The starting design is a minibinder with two helices, set against a DUF488 domain-containing protein from Bacilli.

Target sequence: MTIEIQRIYENNQSEGTRILVDRVWPRGISKEDANLDFWLKELAPTTELRKWFNHDPKLYAAFKEKYAKELRDNESQKEAFEKLKSIISNTENDVILLFAAKDEQHNQAVVLQDLLN

Starting binder: GYLTYKELKDIFWDLVEAAEEIINQLMEKKEANGGKPWTDEEQRLRDAAFAIKDIYAKYFDDQ

In silico complex, binder last:
Amino acid sequence: MTIEIQRIYENNQSEGTRILVDRVWPRGISKEDANLDFWLKELAPTTELRKWFNHDPKLYAAFKEKYAKELRDNESQKEAFEKLKSIISNTENDVILLFAAKDEQHNQAVVLQDLLN
Amino acid sequence: GYLTYKELKDIFWDLVEAAEEIINQLMEKKEANGGKPWTDEEQRLRDAAFAIKDIYAKYFDDQ
Repeated sequence: MTIEIQRIYENNQSEGTRILVDRVWPRGISKEDANLDFWLKELAPTTELRKWFNHDPKLYAAFKEKYAKELRDNESQKEAFEKLKSIISNTENDVILLFAAKDEQHNQAVVLQDLLN
Repeated sequence: GYLTYKELKDIFWDLVEAAEEIINQLMEKKEANGGKPWTDEEQRLRDAAFAIKDIYAKYFDDQ
């Protein structure tokens, strides 16, 4: 079992337990087409952290530290992260963390993958 | 008076938060009604919500 990340707009959907980790539903995709097993929107960074990060790669290292701290300290995100870990432990399939961001290297799904590996 | 860049960014971010909630509520409503196509009114709301996010990205995202 591996933990992969994939942009939700990718045409060739990876097979496995598919989990969306964005706060907002992605533009232009129906729930049927998304083919999700879970949408863990409470897992996403807070709106304040998203505002501060603003997709800026220069801030990514600090973003990673701040987001990891939110997952430890914020009750709703902490509960969502525990749910994510429970899903992972209960599946025999690969886990696919899905995100909408265009920057595939500097986003919250990458941080989650790093924390879980 | 004049609004500063930071004040404008803060105002538009509040609009982004509202737009994101609208997007999610409309998706939840569609799922609850069996996935029926968006009505014209729902489509206009979705279009407006995404337009707000597009404006924020255009003027306030790091380029």

The first helix supplies most of the interface. Binder D10, E20 and E28 form salt bridges with target K51, R50 and K41, respectively. Binder W13 lies across target T47, R50 and K51, and binder E17 hydrogen-bonds to that threonine. Binder N24 hydrogen-bonds to the backbone of target R23 and W25, while binder I23 and M27 rest on the same loop. From the second helix, F50 and D54 meet target R27. All structures and outcomes here are computed, not measured in an assay.

Each step alters the parent, the best design so far. Is predicted binding stronger or weaker with W13->Y? Weaker, so the parent stays. Tyrosine still touches target T47 and K51 but loses tryptophan's contact with target R50. The smaller ring probably covers this helical patch less well, and a new backbone hydrogen bond from binder F50 to target R27 does not compensate.

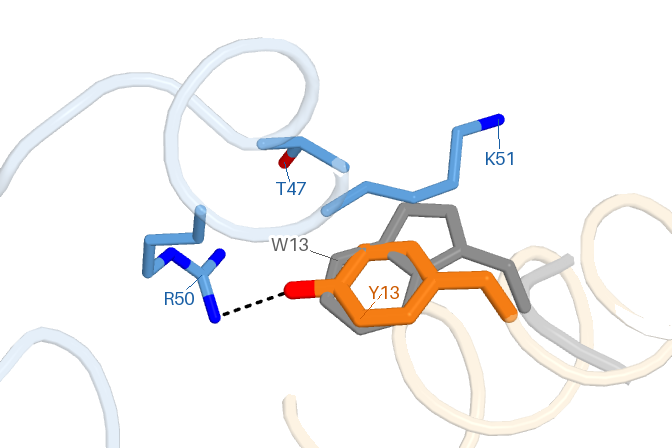
W13->Y, with the old side chain in gray, the new one in orange, and target T47, R50 and K51 in blue. In every panel, a dashed line is a polar contact in that particular model; only those that persist from model to model count as bonds in the text.

Before D61->E goes on an order sheet, is it expected to hurt binding? No, it is predicted to help, and the variant becomes the parent. In the binder's terminal loop, aspartate only grazes target N54 and H55, whereas glutamate settles against N54. The charge is the same, so the added reach is the likely benefit.

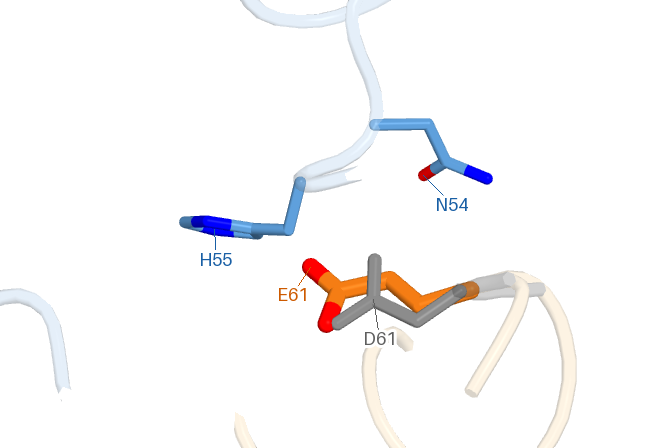
D61->E beside target N54 and H55.

True or false: D62->V strengthens predicted binding. True, it improves, and the change is kept. This loop aspartate holds a negative charge near target D56. Valine rests against D56 without that charge, which plausibly relieves repulsion. The gain comes even though binder E31 loses its packing against target K31.

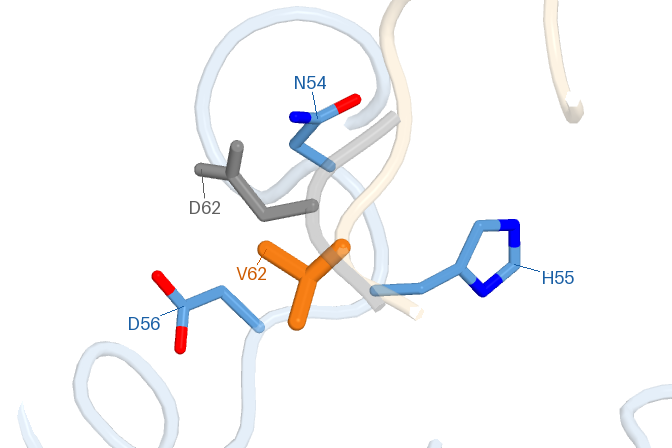
D62->V beside target N54, H55 and D56.

What is the predicted effect of M27->Q on binding? None. Methionine in the first helix leans on target W25, and glutamine keeps that contact while adding a hydrogen bond. Nearby, however, binder E31 trades the salt bridge it makes with target K31 in the parent for simple packing. The effects may cancel, and the parent stays.

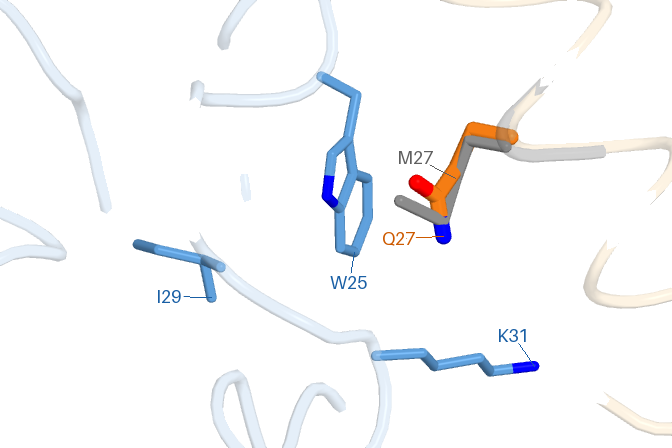
M27->Q with target W25, I29 and K31.

Does D10->S/E28->L/E31->D/D54->A hurt or help modelled binding? It hurts greatly and is dropped. In the parent, these acids pair with target K51, K41, K31 and R27, respectively. The variant removes three charges and shortens the remaining side chain, and it cannot be placed reliably on the target. Lost charge pairing along both helices is a reasonable explanation, though no single change can be blamed.

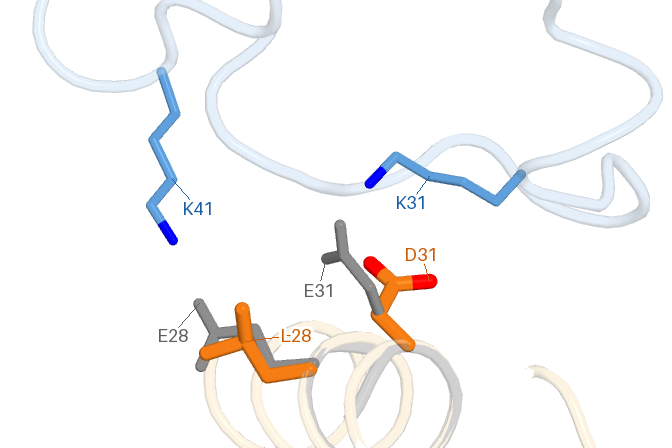
E31->D and E28->L, laid onto the parent's pose, with target K31 and K41.

Would the E31->Q variant be a stronger or a weaker candidate? Neither; its predicted binding seems equivalent, so the parent stays. Glutamine gives up the salt bridge to target K31 but still lies against the lysine. This suggests that charge pairing at this end of the first helix is dispensable.

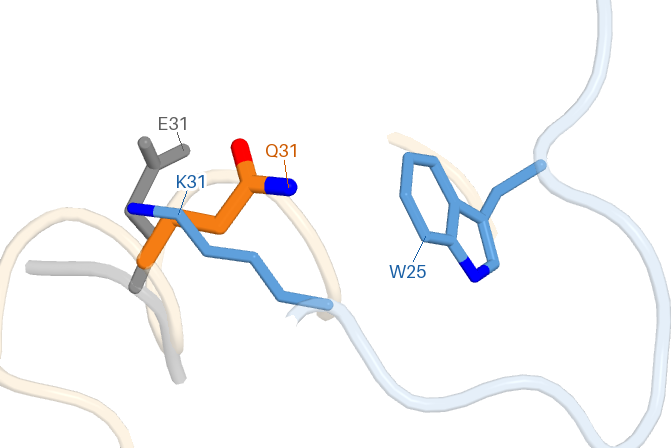
E31->Q with target W25 and K31.

On the current parent, does W13->Y make computed binding stronger or weaker? Weaker again, and tryptophan stays. Here it hydrogen-bonds to target T47 as well as covering target T47, R50 and K51. Tyrosine hydrogen-bonds to R50 instead and no longer packs against it. Both comparisons suggest that the broad indole ring suits this patch better than a phenol.

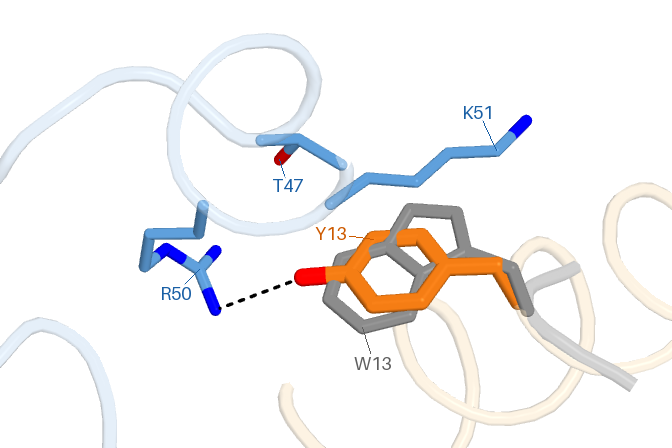
W13->Y against target T47, R50 and K51.

Before Q25->E/M27->Q/E31->D/F50->H is ordered, should we expect it to hurt binding? No, it helps in the prediction, and all four changes enter the parent. Binder Q27 adds a hydrogen bond to target W25, while binder D31 touches target K31 without the former salt bridge. Binder H50 lies against target R27, as phenylalanine does, and position 25 has no consistent contact before or after.

M27->Q alone is neutral, so its hydrogen bond is not a sufficient explanation. The gain belongs to the combination.

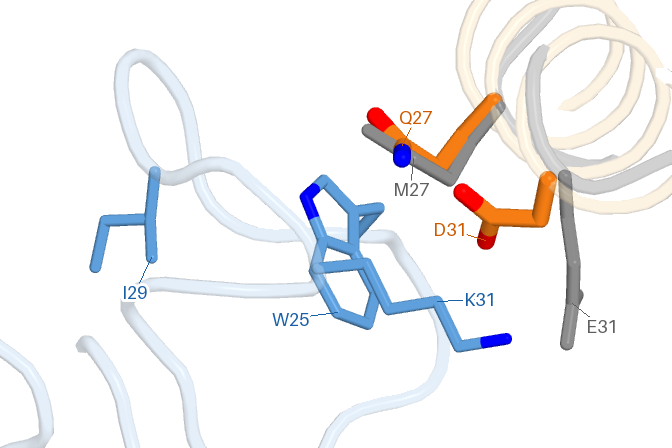
M27->Q and E31->D with target W25, I29 and K31.

True or false: K58->E strengthens modelled binding. False; it is essentially unchanged, and the parent stays. Neither lysine nor glutamate at this second-helix position keeps a contact with the target, which probably explains why even a charge reversal is tolerated.

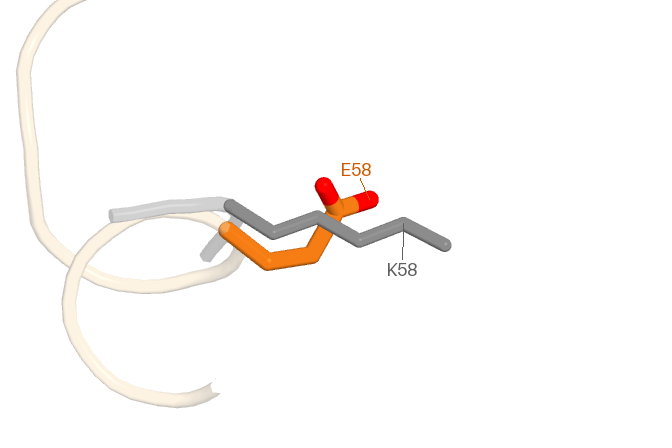
K58->E, with no target residue near enough to be drawn.

What word describes the predicted binding consequence of E17->S? Decline, and a steep one, so E17 stays. Glutamate in the first helix touches and hydrogen-bonds to target T47. With serine, the binder shifts, and the new side chain bonds to the backbone of target W25. Binder W13 also loses its hydrogen bond to target T47, and binder N24 its contact with target V24. The long glutamate appears to help hold the whole helix in register.

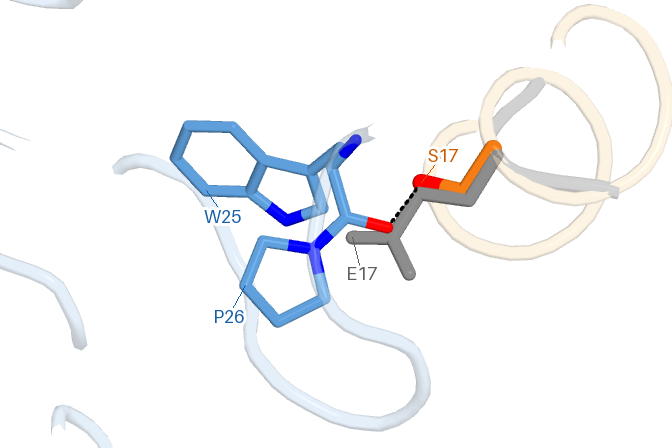
E17->S, with the old binder laid onto the new pose, near target W25 and P26.

Does E20->L/Q27->V/F60->L/V62->A hurt or help computed binding? It hurts severely and is discarded. In the parent, E20 pairs with target R50 and touches target V24, Q27 hydrogen-bonds to target W25, the F60 backbone bonds to target N54, and V62 rests on target D56. The variant has no trustworthy placement, so its contacts are unknown. Leucine and valine cannot supply the polar interactions at 20 and 27, which may contribute, but the changes are not separated.

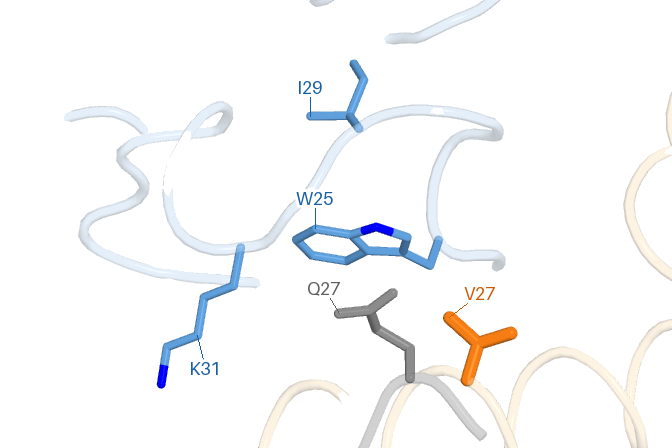
Q27->V, laid onto the parent's pose, with target W25, I29 and K31.

Would E17->D/E28->K/E61->R/V62->A make a stronger or a weaker candidate? Weaker, the prediction suggests, so the parent stays. The shorter acid at binder 17 leaves target T47 to pair with target R23, which also gains a salt bridge from binder E20. Lysine at binder 28 loses the bridge to target K41. In the loop, binder R61 still touches target H55, and binder A62 keeps contact with target D56 while bonding backbone to backbone with target N54. The new bonds apparently fail to offset the losses, though the share of each change is unknown.

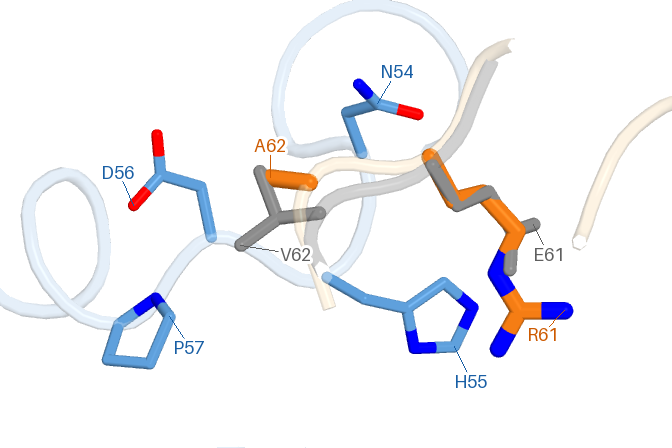
V62->A and E61->R with target N54, H55, D56 and P57.

Which word fits predicted binding with E61->T, stronger or weaker? Weaker, by a wide margin, and glutamate stays. In this parent, E61 lies against target H55, while threonine touches both target N54 and H55. The contacts do not explain the drop. Touching more residues is evidently no guarantee of a better design.

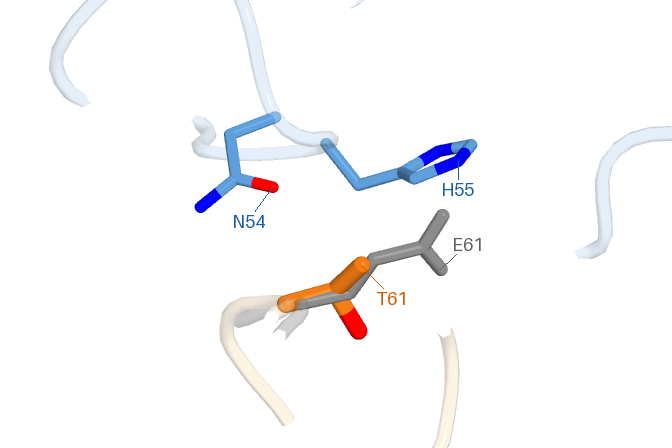
E61->T beside target N54 and H55.

Before E21->N/I23->A/D31->P/D54->N is ordered, is it expected to hurt binding? Yes, predicted binding suffers badly, and the parent stays. Binder E21 and D54 pair with target R23 and R27, binder I23 covers target V24, and binder D31 touches target K31. The variant finds no dependable pose. Amides remove the charges, alanine shrinks a hydrophobic contact, and proline can distort a helix, so any of these could contribute.

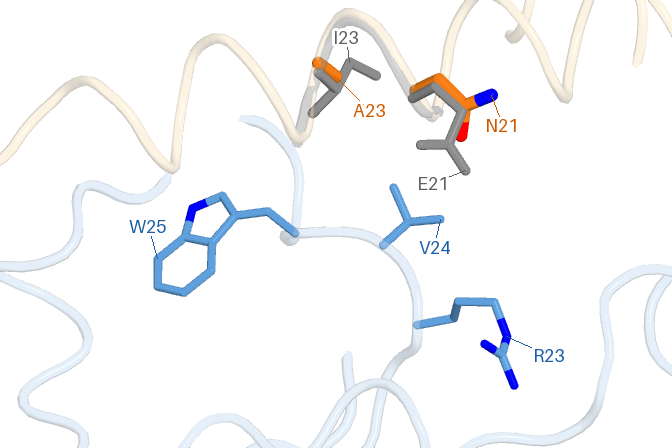
I23->A and E21->N with target R23, V24 and W25.

True or false: E21->D strengthens computed binding. False; it is about the same, and the change is not kept. Both acids reach from the first helix to form a salt bridge with target R23. The long, flexible arginine can probably accommodate either length.

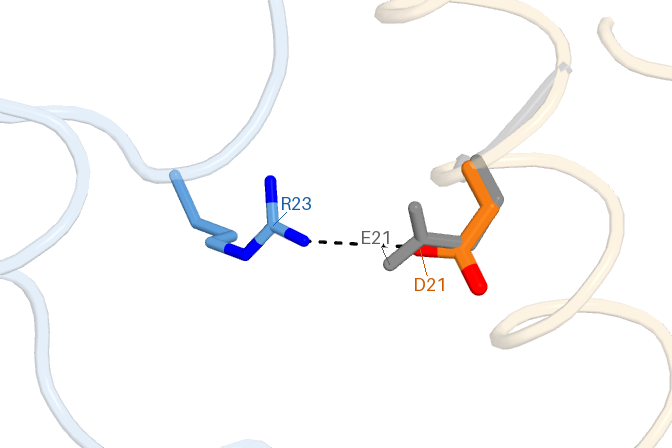
E21->D beside target R23.

What is predicted for binding with E17->M/N24->D/Y56->L/V62->L? Decline, and a large one, so the parent stays. No reliable pose emerges. Methionine cannot reproduce the hydrogen bond from binder E17 to target T47, and aspartate lacks the amide donor that binder N24 can offer the backbone of target R23 and W25. Binder Y56 only brushes target K51 and N54, while binder V62 rests on target D56. Lost hydrogen bonding is a plausible cause, but this step does not isolate it.

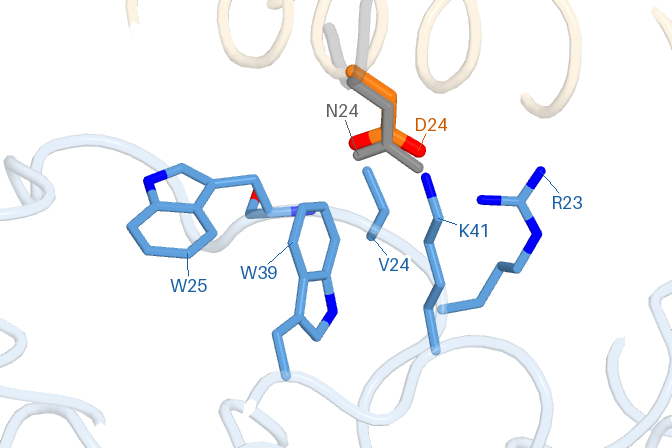
N24->D, laid onto the parent's pose, with target R23, V24, W25, W39 and K41.

The best design overall carries Q25->E/M27->Q/E31->D/F50->H/D61->E/D62->V. It is predicted to bind far better than the start, and its interface is modelled with confidence.

Final binder: GYLTYKELKDIFWDLVEAAEEIINELQEKKDANGGKPWTDEEQRLRDAAHAIKDIYAKYFEVQ

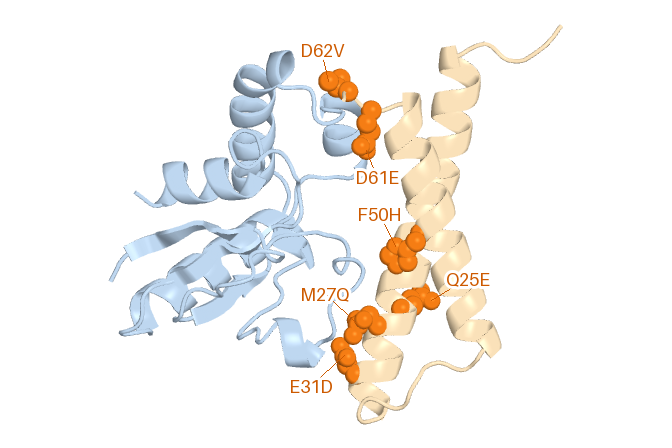
The whole final complex, with the target in pale blue, the binder in pale orange, and side chains that differ from the start as orange spheres.

The predictions favor a binder that meets this target's basic surface with acids: D10, E20, E21, E28 and D54 opposite target K51, R50, R23, K41 and R27. Binder I23 adds a hydrophobic contact with target V24, and N24 offers an amide to the neighbouring target backbone. Binder Q27 and H50 lie against target W25 and R27. Support for these choices comes mainly from contacts and grouped changes, so their individual weights are uncertain.

Single changes give clearer guidance. The predictions favor a broad tryptophan at binder 13 and a long glutamate at 17, both meeting target T47. They also favor glutamate at binder 61 and uncharged valine at 62, beside the target's N54 to D56 loop. Binder 21 accepts either acid, 27 methionine or glutamine, 31 an acid or amide, and 58 either charge. They disfavor tyrosine at 13, serine at 17, threonine or aspartate at 61, an aspartate facing target D56, and the removal of several salt bridges or hydrogen bonds at once.